Scientist: The target is Csm2 from Sutterellaceae, a type III-A CRISPR-associated protein, or possibly one domain of it. Its site is largely helical, mixing aromatic and charged side chains.

Target: MVDPQYDIVSYAQKHIILGQKIDPGLFSDVAQEVAQACSTVKSLNASSQVRRFYDEIVMWDEKINSKAPAVRDEIFSDCAPYIWMITAKLAYAKGRKLITDDFQTIFTLLIKQINNPLTLKQAKTFFEAYIGFAKALELKERK

Starting 63-residue minibinder: MPPIKDEEEFNASLAMVDVLLAFLREAIEKSGISPNADYIEYLLDNIEEVLKLIREYVEKQAQ

Computed backbone of the complex, before any changes:
């Protein structure tokens, strides 16, 4: 029997799939497993750093999904290069020794699947779930 | 974002400025296709943030 968390990147590749049909546990079990695996090194993947990425996704979601539904796809097409630029920011955070290789890899694969207003919203929701589970783990460490 | 702590982080920060400037140049060169002031401001804000960190590091090294 193989523990799904044994290789979290392989697990994430299999279960983090954005689009019309998503894993029923994407915003629950999947986000929790990723949060557990990415919370193992004390000074890395800190909540303040993760929130910076989340805030950028929120900004793009608000810019696009605040508009009338009929124009969202066009606006998304204009914003897409800058949304995908978050992968460069992930690489930068790794170079600044702020995030782990696993975090960079998993969240890069999340960002690369953002290809329309729906998948942008799903990526935002995954970040929200991740942050919630990571915060719960932080509180369990009891200071 | 925390202060730059060593030469490796300094070099990563210089590389990030180069990346952001490449995106900015591309955004400007698409005039008549996609120039939105919000995108330019977004890129400028990101560049200014990284440059501030770089400047603080250099000033600390000069002490």
């Amino acid at each position: 029997m193989v523990d799904p968390q044994y290789d979290i990147v392989s697990y994430a590749q299999k279960h983090i799939i954005l689009g019309q049909k998503i894993d029923p546990g994407l915003f629950s079990d999947v986000a929790q497993e990723v949060a557990q695996a990415c919370s193992t090194v004390k000074s890395l993947n800190a909540s303040s750093q993760v929130r910076r990425f989340y805030d950028e996704i929120v900004m793009w979601d608000e810019k696009i999904n605040s508009k009338a539904p009929a124009v969202r796809d066009e606006i998304f097409s204009d914003c897409a290069p800058y949304i995908w630029m978050i992968t460069a920011k992930l690489a930068y955070a790794k170079g600044r020794k702020l995030i782990t290789d696993d975090f960079q890899t998993i969240f890069t694969l999340l960002i690369k699947q953002i290809n329309n207003p729906l998948t942008l919203k799903q990526a935002k929701t995954f970040f929200e779930a991740y942050i919630g589970f990571a915060k719960a783990l932080e509180l369990k460490e009891r200071k | 974002m925390p202060p730059i702590k060593d030469e490796e982080e300094f070099n990563a920060s210089l590389a990030m400025v180069d990346v952001l400037l490449a995106f900015l140049r591309e955004a400007i060169e698409k005039s008549g296709i996609s120039p939105n002031a919000d995108y330019i401001e977004y890129l400028l804000d990101n560049i200014e943030e990284v440059l501030k960190l770089i400047r603080e590091y250099v000033e600390k090294q000069a002490q």

Colleague: All structures and binding effects here are computed, and none has been checked by experiment.

Scientist: What about the binder mutant E9->K/Y42->R? E9 forms a salt bridge with target R96. Y42 hydrogen-bonds to target E56 and K89 and lies against M59, W60 and M85.

Colleague: It is predicted to bind far worse, with no reliable pose. Each new positive charge may be repelled, by R96 or K89, but the effects can't be separated.

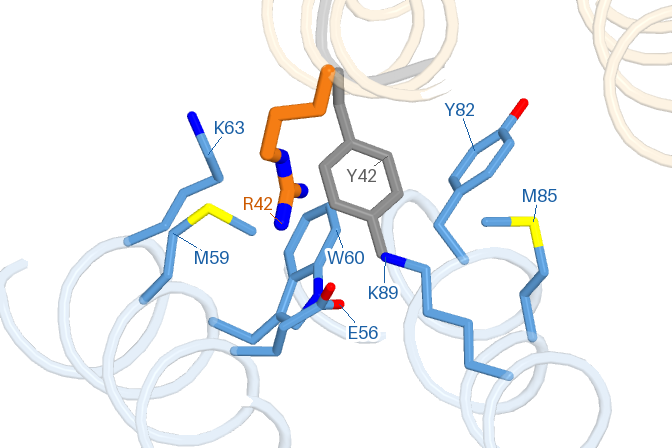
Y42->R overlaid on the earlier pose near target E56, W60 and K89, with the old side chain gray, the new orange and target residues blue. Here and below, any dashes link polar atoms that lie close in one sampled model; only those that persist from model to model count as bonds in the text.

Scientist: And L53->I? Binder L53 only grazes target Y92 and R96.

Colleague: That is computed to be highly unfavorable, and the placement becomes uncertain. Such light contacts don't explain it, though isoleucine's branching might disturb the binder's helix.

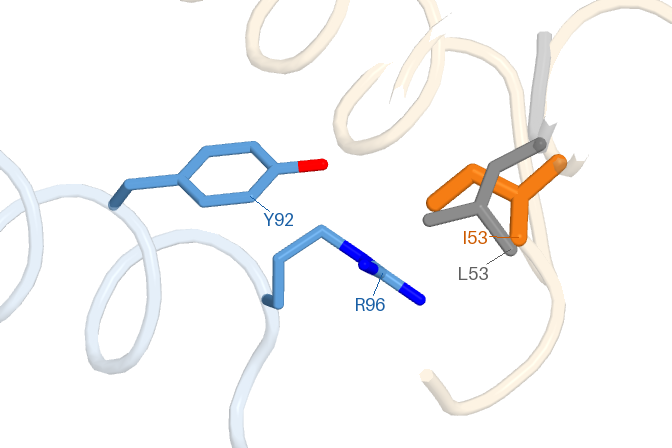
L53->I beside target Y92 and R96.

Scientist: Take M1->R/E49->D. Binder M1 rests on target R52, Y92 and L98, while binder E49 pairs with R52.

Colleague: This is expected to be a weaker binder. R1 brings a like charge near R52, and the shorter D49 loses the salt bridge. Either could be responsible.

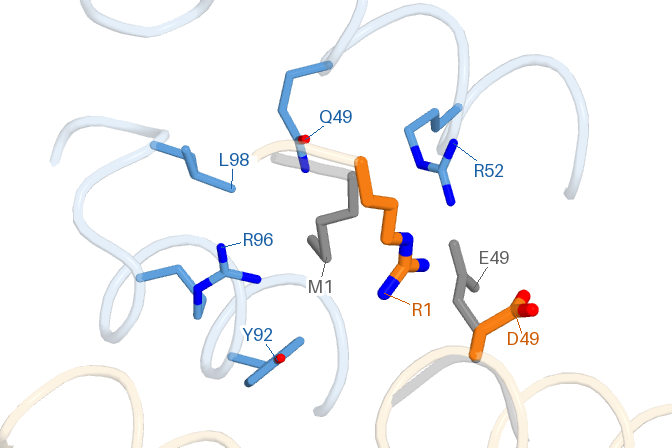
M1->R/E49->D near target R52, Y92 and L98.

Scientist: What does E9->Y do to the binder's link with target R96?

Colleague: The mutant is predicted to bind far more weakly and has no dependable pose. Tyrosine, like lysine, cannot form that salt bridge, suggesting the acid matters.

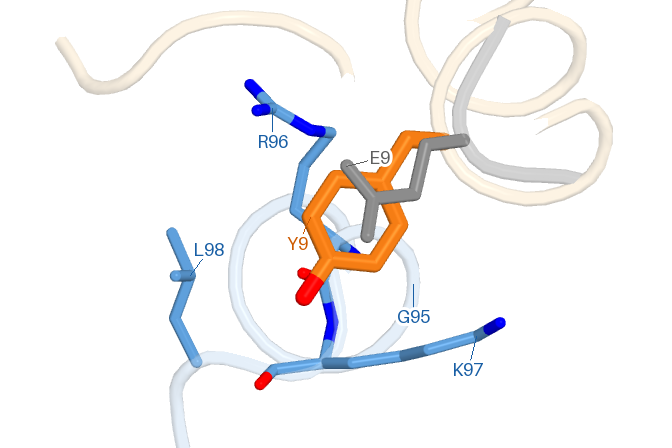
E9->Y overlaid on the earlier pose near target R96 and K97.

Scientist: Binder S13 touches and hydrogen-bonds to target Y92. How does S13->L fare?

Colleague: It is expected to hurt badly, leaving the binding mode unclear. Leucine lacks the hydroxyl and may be too bulky.

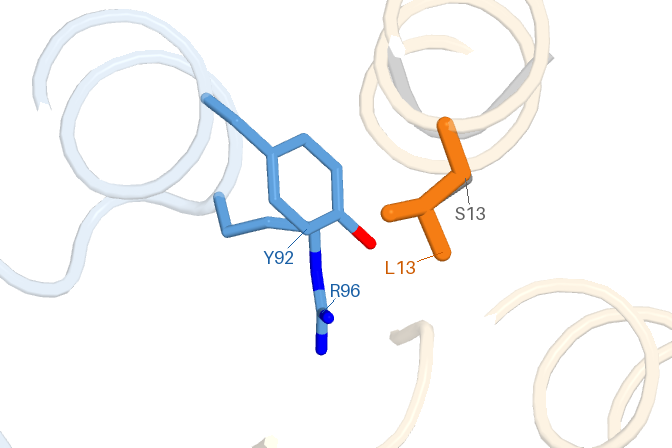
S13->L overlaid on the earlier pose near target Y92 and R96.

Scientist: Does Y42->H suit the binder's spot among target E56, M59, W60, M85 and K89?

Colleague: It is predicted to bind worse. Histidine keeps M59 and the hydrogen bond to K89 but loses the others, probably because its smaller ring cannot span them.

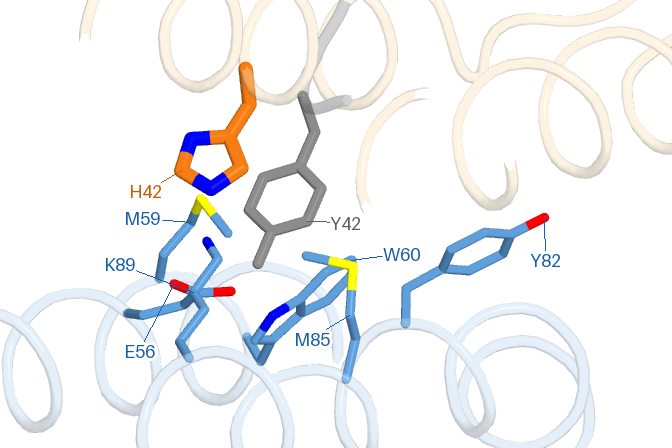
Y42->H among target E56, M59, W60 and K89.

Scientist: Binder D38 forms a salt bridge with target K63. What happens with D38->E?

Colleague: It is predicted to bind better and becomes the incumbent. The bridge remains, so the contacts don't explain the gain. The extra methylene may let the acid reach K63 more comfortably.

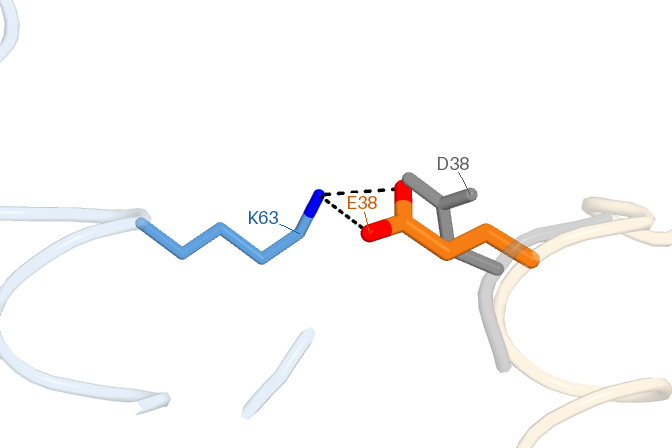
D38->E beside target K63.

Scientist: How about Y42->L, replacing the binder's broadly connected tyrosine with an aliphatic side chain?

Colleague: That is expected to be a much weaker binder. Leucine touches only target M59, and both hydrogen bonds go. Hydrophobicity alone seems insufficient here.

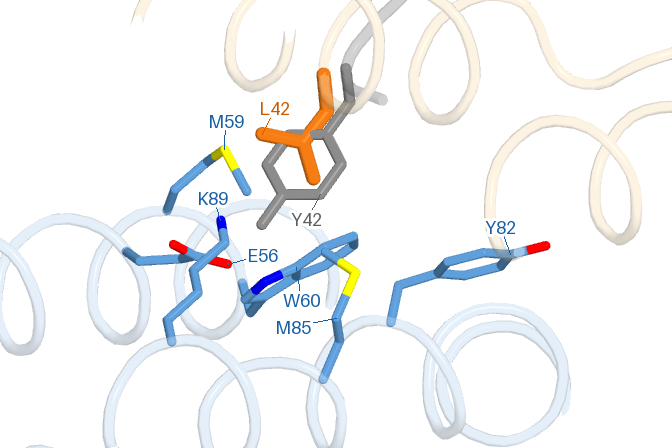
Y42->L among target M59, W60 and K89.

Scientist: Consider D6->E/E49->Q. Binder D6 and E49 form salt bridges with target K97 and R52, respectively.

Colleague: The pair is computed to be unfavorable. E6 keeps its bridge, while the neutral Q49 hardly meets R52. That lost charge pairing is a plausible cause, but neither mutation appears alone.

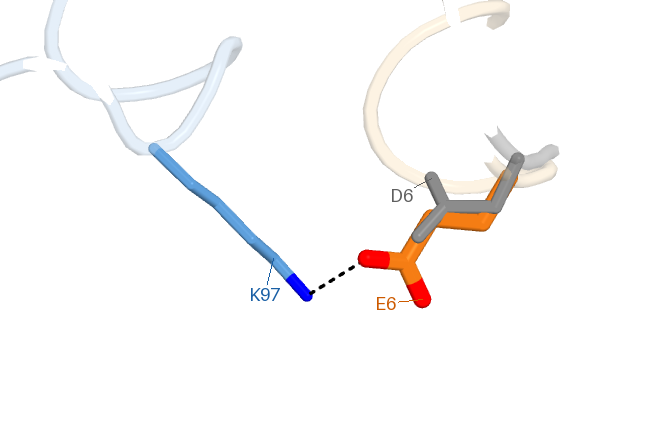
D6->E beside target K97.

Scientist: And P2->E/Y42->K? Binder P2 touches target L98 and bonds through its backbone to R96, and Y42 still bridges target E56 and K89.

Colleague: This mutant is predicted to bind more weakly. E2 preserves proline's contacts, but K42 retains only target M59. That fits the other tyrosine replacements, although E2 may contribute.

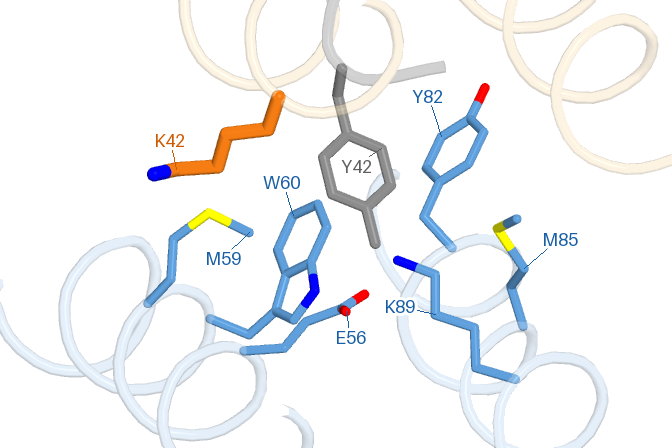
Y42->K among target E56, M59 and K89.

Scientist: Binder A27 just brushes target Y82 in the incumbent. What about A27->E?

Colleague: It is expected to help, and it is carried forward. E27 hydrogen-bonds to Y82, and binder Y39 gains a hydrogen bond to target D78. The longer side chain probably reaches a hydroxyl that alanine couldn't use.

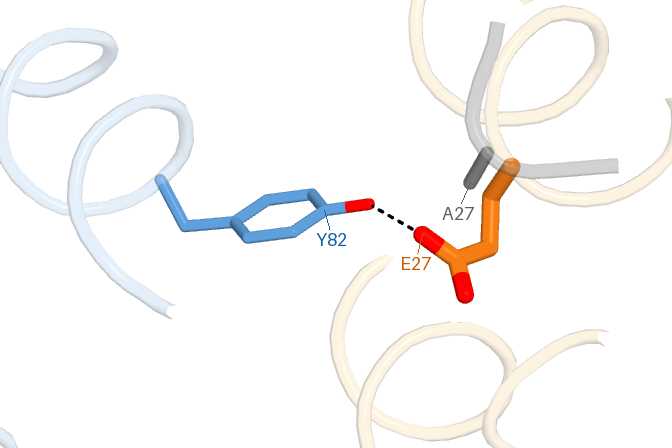
A27->E beside target Y82.

Scientist: Then M16->F/Y39->R? Binder M16 sits against target A88, K89 and Y92. Besides bonding to D78, binder Y39 touches target W60, K63, C79 and Y82.

Colleague: The combination is predicted to bind more tightly, making it the incumbent. F16 keeps methionine's partners. R39 gives up most of its packing but stays on Y82 and forms a salt bridge with D78. Either mutation could supply the gain.

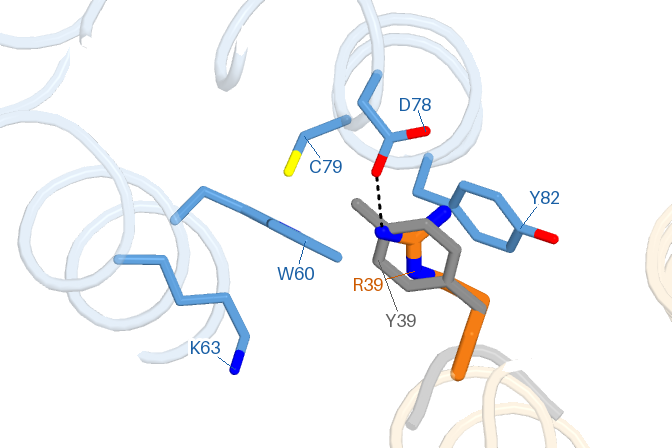
Y39->R near target W60, D78 and Y82.

Scientist: What if F16->M restores the binder's methionine against target A88, K89 and Y92, with R39 kept?

Colleague: That is predicted to bind worse, so phenylalanine contributes in this background. The partners are identical, but a rigid ring may fill the space better. R39's own share remains unsettled.

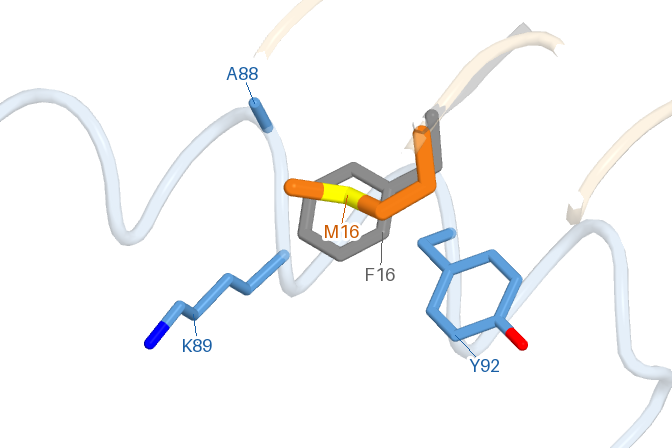
F16->M against target A88, K89 and Y92.

Scientist: Binder V50 also leans on target Y92. How does V50->I compare?

Colleague: It is expected to hurt. Isoleucine still touches Y92, so the contacts offer no clear reason. Perhaps the added carbon crowds the ring.

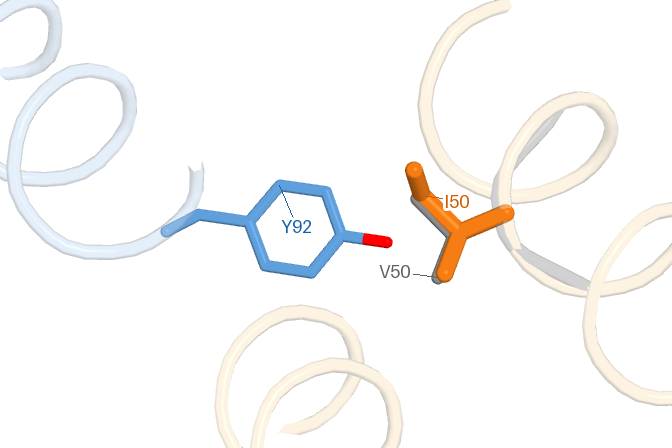
V50->I beside target Y92.

Scientist: What about E26->K/S34->K? Neither binder residue has a lasting contact with the target.

Colleague: Predicted binding is about the same, and the incumbent stays. Neither lysine engages the target, which probably explains why the added charge matters little.

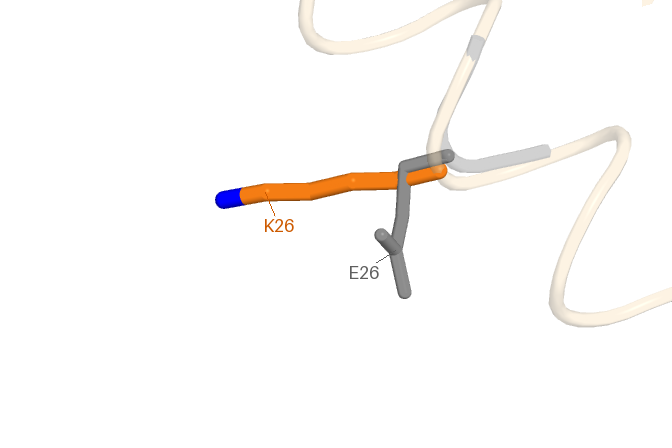
E26->K, with no target residue close enough to draw.

Scientist: Binder L43 lies against target Y82 and M85. And with L43->M?

Colleague: The mutation is computed to be roughly neutral and isn't kept. Methionine holds both partners, with some contacts shifting elsewhere. Similar size and hydrophobicity probably make it an adequate substitute.

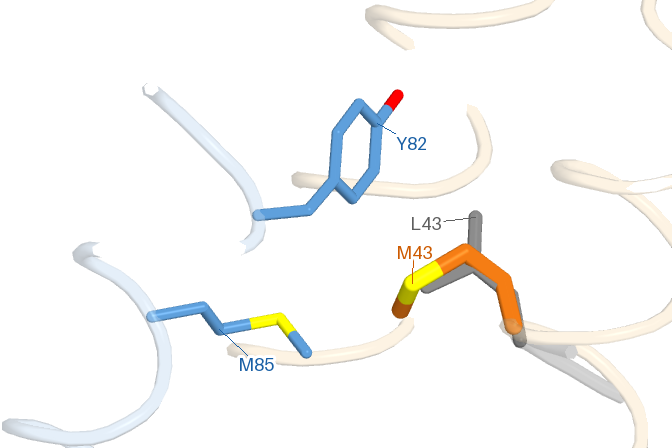
L43->M against target Y82 and M85.

Scientist: How does A12->W fare, where the binder's alanine meets target Y92 and G95?

Colleague: It is predicted to bind much worse. Tryptophan touches both, but binder E8 and E9 stop packing against target K97, and binder V50 leaves Y92. The bulky ring probably wedges the surfaces apart.

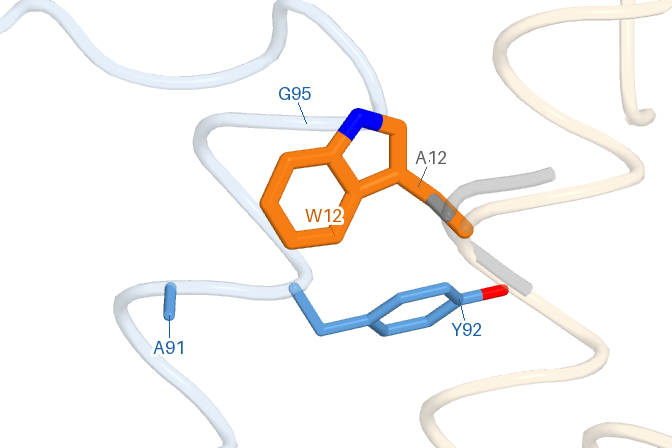
A12->W near target A91, Y92 and G95.

Scientist: And F16->T, at the binder's contact with target A88, K89 and Y92?

Colleague: That is expected to be a far weaker binder, with no trustworthy pose. Small, polar threonine probably leaves a gap that methionine fills adequately and phenylalanine better.

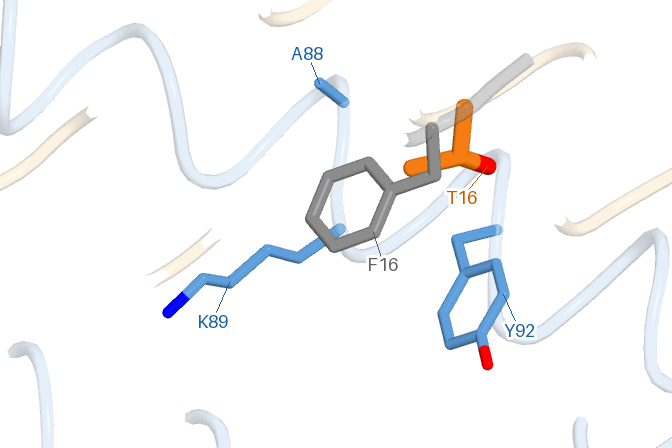
F16->T near target A88, K89 and Y92.

Scientist: Which design comes out best overall?

Colleague: The one carrying M16->F/A27->E/D38->E/Y39->R. It is predicted to bind far better than the start, with a confidently modeled interface.

Its sequence is: MPPIKDEEEFNASLAFVDVLLAFLREEIEKSGISPNAERIEYLLDNIEEVLKLIREYVEKQAQ

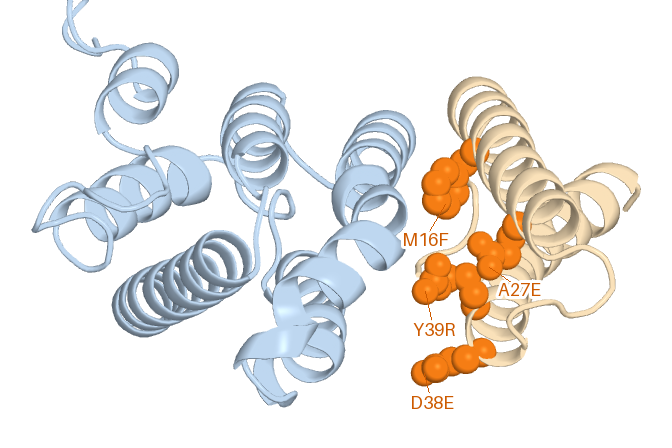
The final complex, with the target pale blue, the binder pale orange and side chains that differ from the start as orange spheres.

Scientist: So what does this target want from a binder?

Colleague: The predictions favor a hydrophobic center with well-fitted aromatics. Binder F16 covers target A88, K89 and Y92, while binder Y42 combines broad packing with hydrogen bonds to target E56 and K89. Binder L20, F23 and L43 cover target M85, with methionine tolerated at 43. Around target Y92, the binder's compact A12, S13 and V50 are preferred to the larger replacements tried.

At the rim, the predictions favor binder acids facing target bases: E9 with R96, E38 with K63, E49 with R52, and D6 and E8 with K97. Binder E27 adds a hydrogen bond to target Y82, and binder R39 pairs with target D78, though its separate benefit is uncertain.

On the binder, they argue against replacing Y42, shrinking F16, crowding target Y92 or removing E9's charge. They also favor keeping L53 and, more tentatively, M1 and E49.